A binder for this site on the peptidase C39-like domain-containing protein faced a mixed chemical problem: covering greasy side chains while finding partners for the backbone amides and charges among them. No binder described here was made or tested, so all structures and binding effects are predictions.

Target sequence: MFAKATILISALLSATLAYPLFKQCDSAWGNNQLGTSSVTICKAGCLMSSMSMIINDCHKTIDGKASNPGTLNAWLRGHGGYVSGDLFVWGSVAPFGLSFVGFSSNDADIKNHFNQGHAVILNVNKGGHYVLMTGHSSSGYNAEVVKAGIYKRPAGCSSVLATVQSEAFLE

Starting minibinder: SLEEILEKLKKKFPDKKVYKIEEKSDNIVSFFFISKSGEKLEIEVRKDEKDGEWYPNEIKDENGKPLAFQG

A model of the two together, with the target as the first chain:
């Protein structure tokens, strides 16, 4: 007596962008003064650090060097990237081919921008922190997302949108 | 409270003074800061409906250029 078991495997489509990861508190830059403020990159440089990863992924150099939180912070100080110490100017990275699109607080709109290959930086923890969006599933966001800052990326960035099917190899 | 967030912002920008407060709605207030050199900021705060506390939402310079608190 053989029972036939039909297993329906549904493919979950996930979208990812695989940026290089720089630790905000890395000893190579974490103790550097953030902008002209009294704080360090380690203490308060989360948005700028995320931006340096995007720039690096797009193979844009900063003064002939690779983009990282150290090189970007120094460049921003000399090119109007900060106001009043450490307030980041969203439009300041245009010379690296990053066109600031604007903000979105709508989950579907944020996902749509990400799915177009735009760089998306999420504001979380009631506005207290920024993280680089590296992917999403169909299940939506952590409820802590306040808004996103969105950049259109130049041609030639290493991270391209990838669709991942899960569960396909369980046998 | 709104008073608590204003005091935090004053500590963040000790070189600036509040010159205008604009209530945009029951849940949205903008504080306008100016430095001695005339540099101006608008800092919009919003009341979170779940916990009833006020948080920074948007920051702009005098020309409307968007800025960000990092963290």
């Amino acid at each position: 007596m053989f029972a036939k078991a039909t297993i329906l495997i549904s493919a979950l489509l996930s979208a990812t962008l695989a940026y290089p990861l720089f630790k905000q508190c890395d000893s190579a830059w974490g103790n550097n003064q953030l902008g002209t403020s009294s704080v360090t990159i380690c203490k308060a440089g989360c948005l700028m650090s995320s931006m340096s990863m995007i720039i690096n992924d797009c193979h844009k150099t900063i003064d002939g060097k690779a983009s990282n939180p150290g090189t970007l912070n120094a460049w921003l100080r000399g090119h109007g990237g900060y106001v009043s110490g450490d307030l980041f100017v969203w439009g300041s990275v245009a010379p690296f081919g990053l066109s600031f699109v604007g903000f979105s607080s709508n989950d579907a709109d944020i996902k749509n921008h990400f799915n177009q290959g735009h760089a998306v930086i999420l504001n979380v923890n009631k506005g207290g922190h920024y993280v680089l969006m590296t992917g999403h599933s169909s299940s939506g966001y952590n409820a802590e997302v306040v808004k996103a800052g969105i950049y259109k990326r130049p041609a030639g960035c290493s991270s391209v949108l990838a669709t991942v099917q899960s569960e396909a190899f369980l046998e | 409270s709104l008073e608590e967030i204003l005091e935090k912002l004053k500590k963040k920008f000790p070189d600036k003074k509040v010159y205008k407060i604009e209530e945009k709605s029951d849940n949205i207030v903008s504080f306008f800061f100016i430095s001695k050199s005339g540099e101006k900021l608008e800092i919009e705060v919003r009341k979170d409906e779940k916990d009833g506390e006020w948080y920074p939402n948007e920051i702009k310079d005098e020309n409307g250029k968007p800025l960000a608190f990092q963290g």

The binder's C-terminal tail, Pro66 to Gly71, ran along target Phe88 and Trp90, while its folded body met target Ser84, Asp86, Leu87 and Lys126. Every edit was made on the binder, and the starting design served as the initial running best.

The first variant changed Tyr55 to Glu, Pro66 to Gly, Ala68 to Gln and Gly71 to Ser. Tyr55 had rested against target Lys126, and the others had made backbone hydrogen bonds to target Trp90, Phe88 and Ala44, respectively. The calculation strongly disfavored it and gave no reliable pose. Losing proline may have loosened the tail, and glutamine may have crowded it.

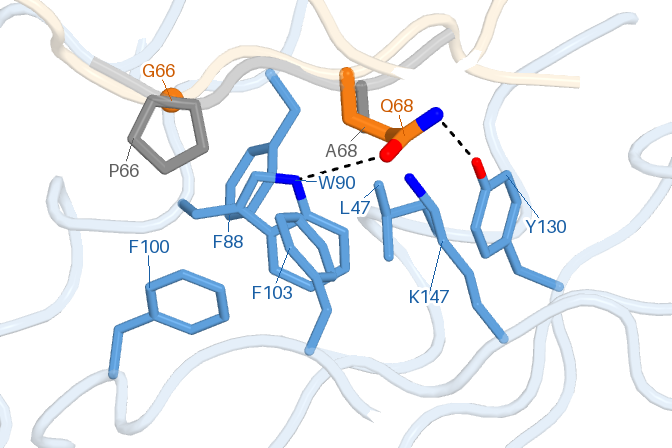
Ala68 to Gln and Pro66 to Gly (old side chains gray, new orange) near target Phe88, Trp90 and Phe103 (blue). Each close-up shows one of several predicted models, with close polar atoms joined by dashes; the discussion ignores those that don't recur across predictions.

Next came Phe13 to Tyr, Glu39 to Lys, Asn57 to Leu and Phe69 to Trp. Both phenylalanines had touched target Leu87, Asn57's backbone had bonded to target Lys147, and Glu39 had no steady partner. This set was disfavored. The edited positions kept their contacts, but binder Gly71 lost its bond to target Ala44, perhaps because larger rings nudged the tail.

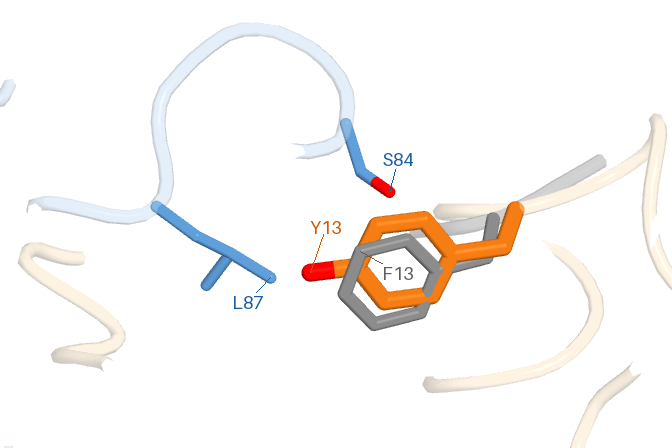
Phe13 to Tyr beside target Ser84 and Leu87.

Another variant combined Lys12 to Arg, Lys16 to Ala, Asn57 to Arg and Ala68 to Lys, at positions that had engaged target Asp86, Ser84, Lys147 and Trp90, respectively. It was heavily disfavored by the calculation, with no dependable placement. A long, charged lysine plausibly fitted poorly where alanine's methyl group had sat.

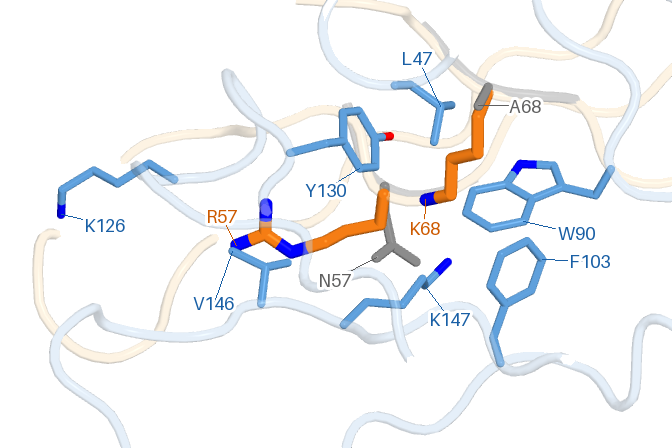
Ala68 to Lys and Asn57 to Arg near target Trp90, Tyr130 and Lys147.

Ala68 to Lys was also tried with Glu39 to Leu, Ile59 to Met and Phe69 to Ala. Ile59 and Phe69 had both leaned on target Leu87. Again the calculation strongly disfavored the result, leaving the pose uncertain. Lysine was the shared suspect, although removing the phenyl ring could also have cost packing.

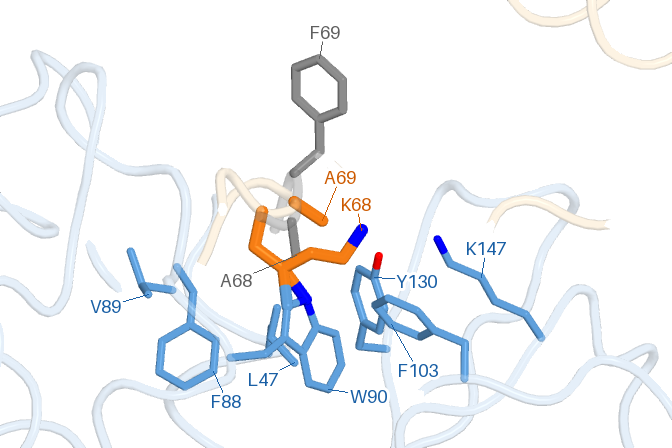
Ala68 to Lys and Phe69 to Ala near target Phe88, Val89 and Trp90.

Lys65 to Val and Phe69 to Ile replaced side chains lying against target Val89 and Leu87, respectively. The calculation favored this pair, which became the running best. Val65 only grazed its partner, and Ile69 kept target Leu87 while binder Ile59 lost it. Binder Gln70 and Gly71 gained hydrogen bonds to the backbone of target Leu47 and Gly45, suggesting that the two edits together let the tail settle better.

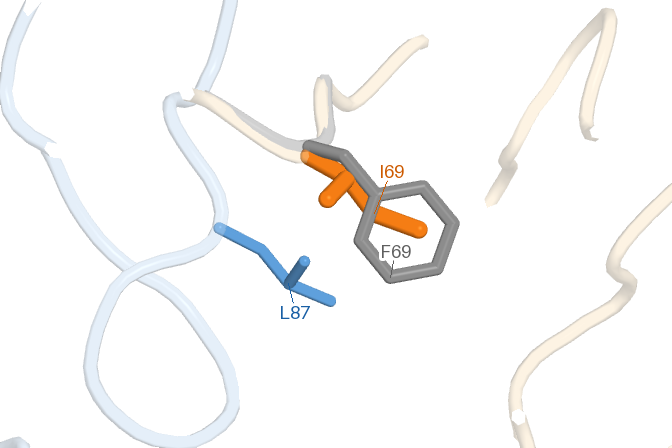
Phe69 to Ile beside target Leu87.

On that background came Phe13 to Tyr, Leu41 to Ala, Glu58 to Lys and Pro66 to Glu. Phe13 and Leu41 had covered target Leu87, Glu58 had brushed target Lys147, and Pro66 had nestled among target Trp90, Phe100 and Phe103. The variant was disfavored. Glu66 kept the backbone bond but packed against only Phe103 of those rings, and the other new residues made little contact. Reduced nonpolar burial was a likely cause.

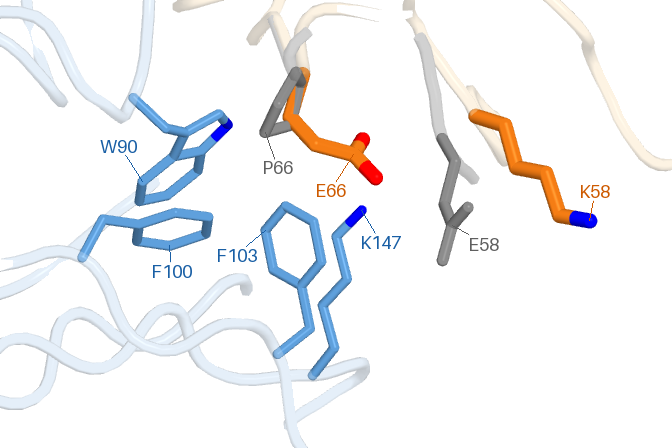
Pro66 to Glu and Glu58 to Lys near target Trp90, Phe100, Phe103 and Lys147.

Glu22 to Gln, at a position without steady contact, accompanied Gly71 to Ser, where the backbone had bonded to target Gln24, Gly45 and Cys46. The calculation was essentially indifferent, and neither edit was kept. Serine added hydrogen bonds to target Gly128 and His129 but lacked the one to Gly45, so gain and loss may have cancelled.

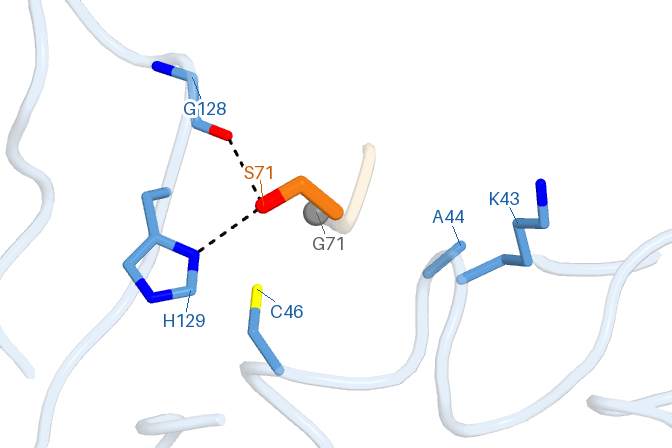
Gly71 to Ser near target Cys46, Gly128 and His129.

Tyr55 to Glu was then paired with Gln70 to Leu. Tyr55 had touched target Lys126, while Gln70 had hydrogen-bonded to the backbone of target Leu47, Met48 and Asp86. Strongly disfavored by the calculation, the pair yielded no trustworthy pose. Leucine has no side-chain amide, so it probably left those backbone groups unsatisfied.

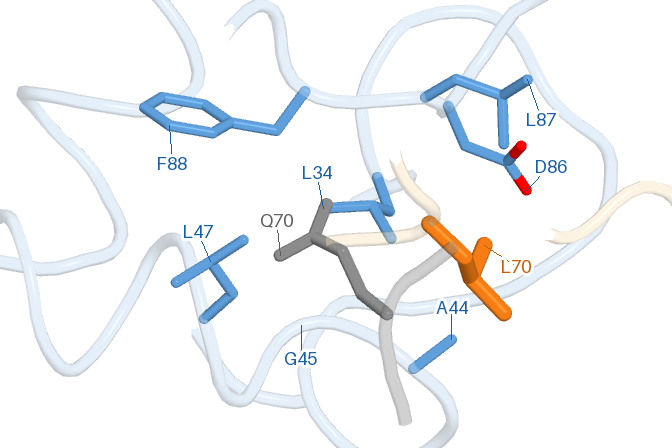
Gln70 to Leu near target Leu47, Asp86 and Phe88.

Asp51 to Arg and Ala68 to Leu altered the salt-bridge partner of target Lys126 and the methyl group against target Trp90 and Tyr130. The calculation sharply disfavored them and could not place the binder with confidence. Charge repulsion and crowding were both plausible, since even a greasy side chain needs room beside aromatic rings.

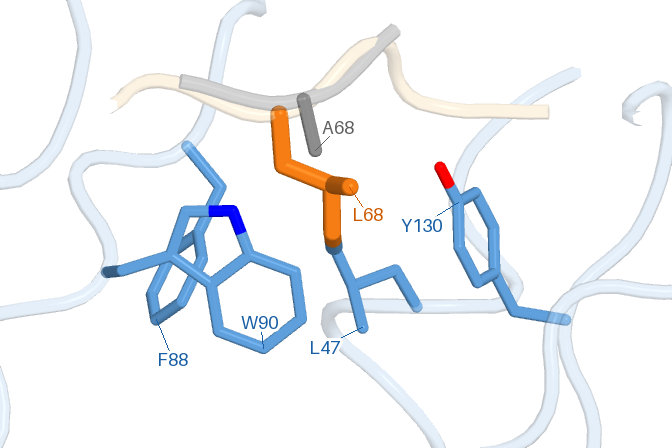
Ala68 to Leu near target Leu47, Phe88, Trp90 and Tyr130.

The next variant carried Leu41 to Asp, Tyr55 to Phe, Ala68 to Gly and Ile69 to Val. Leu41 and Ile69 had contacted target Leu87, Tyr55 had met target Lys126, and Ala68 had paired with the backbone of target Phe88. It was strongly disfavored. The pose shifted, Asp41 and Phe55 lost steady contact, and Val69 took over alanine's partners. The tail appeared to slip by one residue, possibly because glycine offered nothing to hold the register.

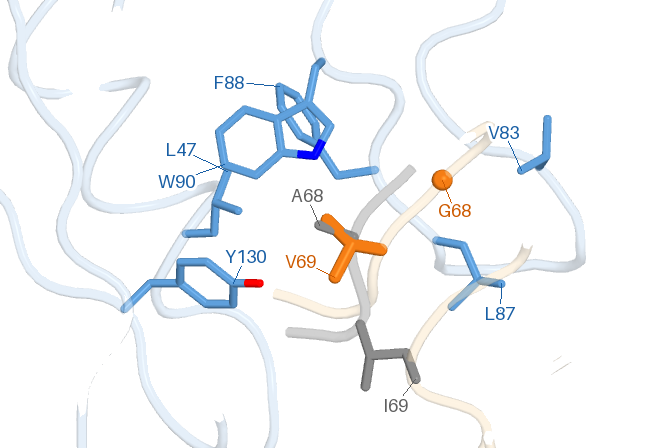
Ile69 to Val and Ala68 to Gly near target Leu87, Phe88, Trp90 and Tyr130.

Lys12 to Phe and Asp48 to Gln arrived with Leu67 to Phe and Gln70 to Leu. The first two positions had formed salt bridges with target Asp86 and Lys126, Leu67 had covered target Val83, Leu87 and Val89, and Gln70 had bonded to target backbone. The calculation disfavored this by a wide margin. In a shifted pose both bridges vanished, Phe67 made only glancing contact, and Gly71's backbone took over glutamine's hydrogen-bond partners. That swap suggested these target groups needed a polar partner.

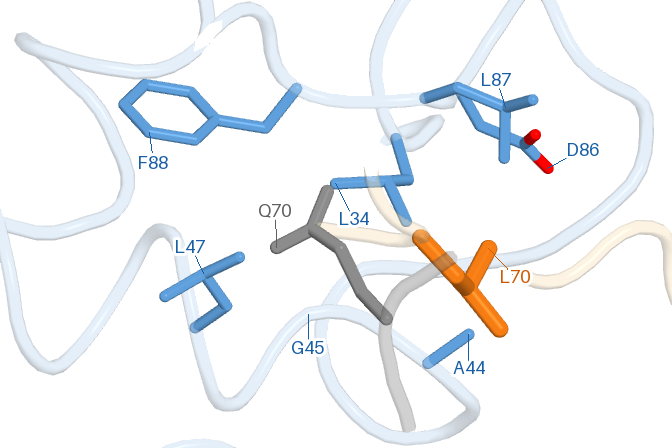
Gln70 to Leu near target Ala44, Asp86 and Leu87.

Among Glu4 to Asp, Lys16 to Tyr, Arg46 to Lys and Pro56 to Val, only position 16 had held a steady contact, a hydrogen bond to target Ser84. The variant was neither favored nor disfavored, and was set aside. Tyrosine preserved the bond and added packing, apparently an adequate substitute for lysine.

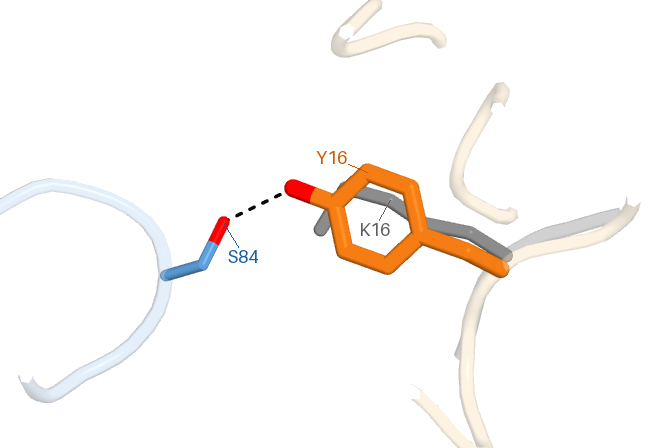
Lys16 to Tyr beside target Ser84.

Leu41 to Phe, Asp51 to Gly, Tyr55 to Arg and Ala68 to Lys followed. Leu41 had met target Leu87, Asp51 and Tyr55 had flanked target Lys126, and Ala68 had faced target Trp90. This combination was heavily disfavored, and no credible pose emerged. Besides crowding the tail, it may have made the surroundings of target Lys126 too positive.

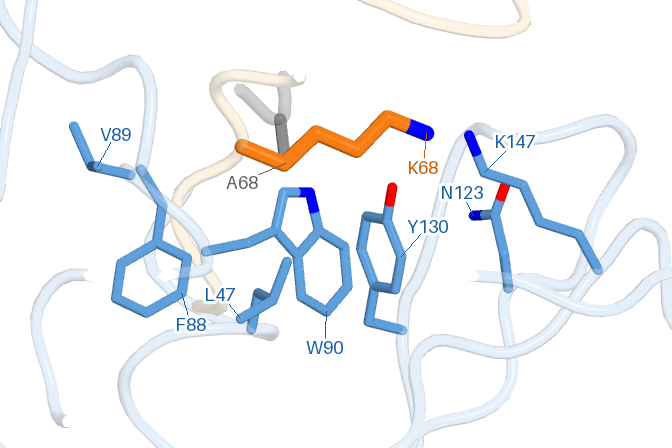
Ala68 to Lys, laid onto the earlier design's pose, near target Phe88, Trp90 and Tyr130.

One variant joined Asn57 to Phe, Leu67 to Val, Gln70 to Phe and Gly71 to Met. Asn57 had bonded to target Lys147, Leu67 had covered the patch around target Leu87, and the other two had hydrogen-bonded at the tail's tip. The calculation strongly disfavored it. Phe57 and Val67 stayed in contact, but Phe70 only packed, against target Ala44, Cys46 and Gly128, and Met71 found no steady partner. Losing the tip's polar network was the likeliest cause.

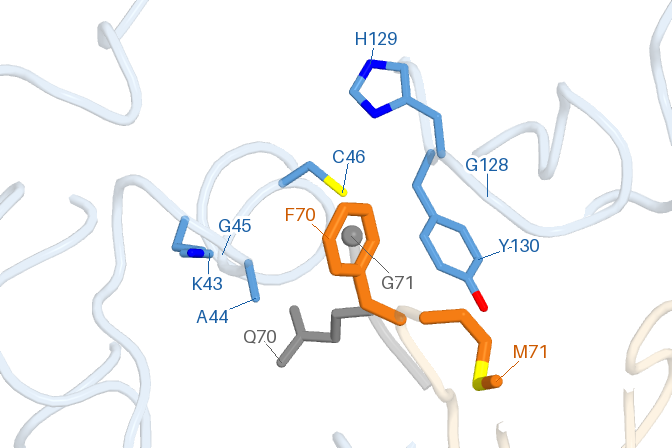
Gln70 to Phe and Gly71 to Met near target Ala44, Cys46 and Gly128.

Pro14 to Ser, Glu39 to Leu and Pro56 to Val, all at positions without steady contacts, were combined with Gly71 to Ser, where glycine had bonded through its backbone alone. Favored by the calculation, this became the running best. Leu39 reached target Val83, and Ser71 bonded to target Gly128 and His129 while retaining Gly45. Ser71 and Val56 had each appeared in a neutral variant, so the gain may have come from leucine's packing or from the combination.

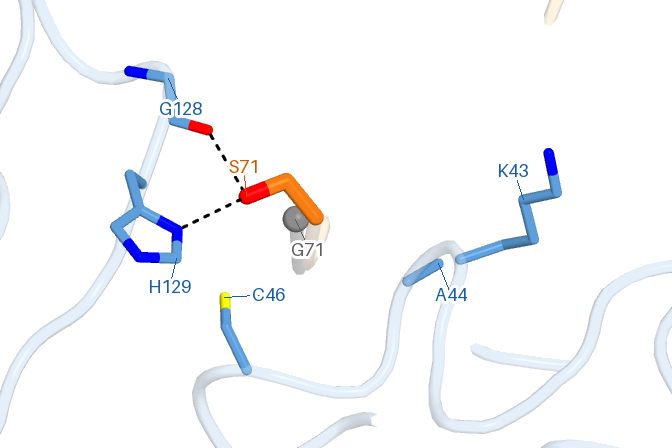
Gly71 to Ser among target Ala44, Cys46, Gly128 and His129.

From there, Asp51 to Met and Ser71 to Phe replaced the partners of target Lys126 and His129. The pair was strongly disfavored. Neither new residue held a contact, and binder Gln70 lost its bonds to target Met48 and Asp86. Because binder Glu53 took up the salt bridge, excess bulk at the tip seemed the better explanation.

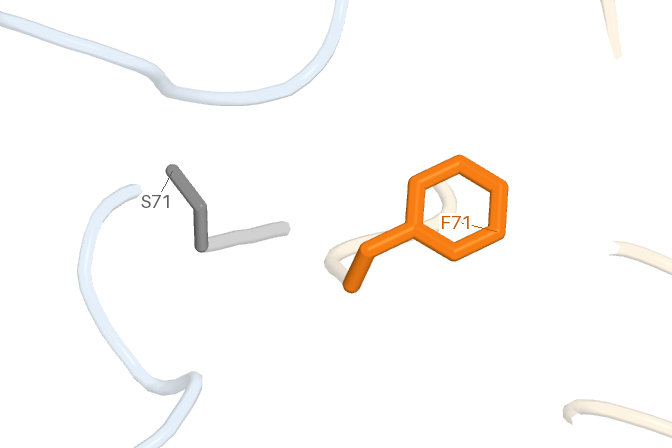
Ser71 to Phe, with the old binder laid onto the new pose and no target residue near enough to draw.

Asp61 to Thr changed a residue with no steady partner, and Leu67 to Val shortened one lying on target Val83, Leu87 and Val89. The calculation showed no real preference, so the running best stood. Valine kept that packing without the backbone bond to target Trp90, while Thr61 reached target Val83, perhaps an even trade.

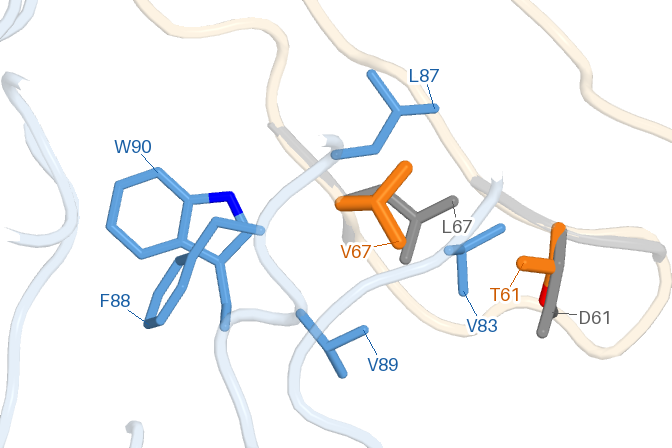
Leu67 to Val and Asp61 to Thr near target Val83, Leu87 and Val89.

Leu41 to Ile, Asp51 to Trp, Val65 to Ile and Ala68 to Asp altered neighbors of target Leu87, Lys126, Val89 and Trp90, respectively. The calculation strongly disfavored the set. Yet Asp68 hydrogen-bonded to target Trp90 and Tyr130 and formed a salt bridge with target Lys147, so its contacts did not explain the result. Stripping water from a carboxylate may have cost more than those bonds repaid, and packing on target Leu87 also thinned.

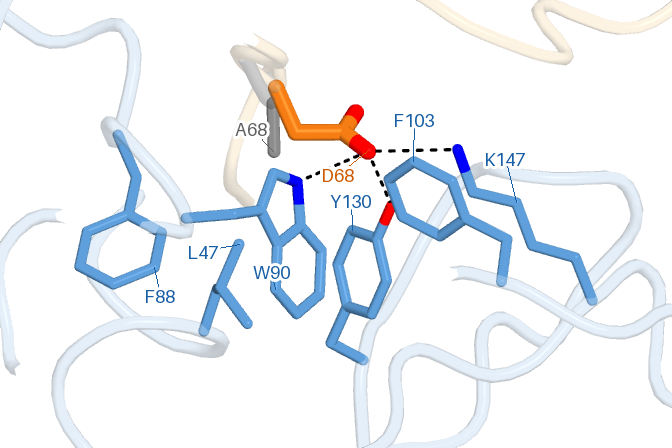
Ala68 to Asp near target Trp90, Tyr130 and Lys147.

The overall best design, strongly favored over the start and confidently placed, carried Pro14 to Ser, Glu39 to Leu, Pro56 to Val, Lys65 to Val, Phe69 to Ile and Gly71 to Ser.

Its sequence: SLEEILEKLKKKFSDKKVYKIEEKSDNIVSFFFISKSGLKLEIEVRKDEKDGEWYVNEIKDENGVPLAIQS

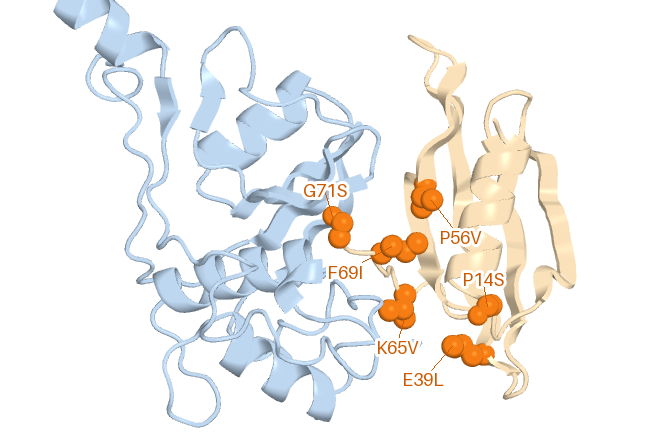
The final complex, with the target pale blue, the binder pale orange and side chains differing from the start as orange spheres.

The predictions favored an interface carried by a closely fitted tail, although edits always came in groups and individual preferences remained inferences. Binder Pro66 suited the target's aromatic cluster, aliphatic residues at 67 and 69 suited the patch around target Leu87, and Ala68 fitted against target Trp90 and Tyr130. At the tip, Gln70 supplied an amide for the target's backbone, and position 71 called for a small residue such as serine or glycine. The binder's body added nonpolar packing from positions 13, 39 and 41, with Lys12 and Asp51 complementing target Asp86 and Lys126. The changes to avoid, by these predictions, were replacing Ala68, making position 70 nonpolar, putting bulk at 71 and removing the negative charge at 51.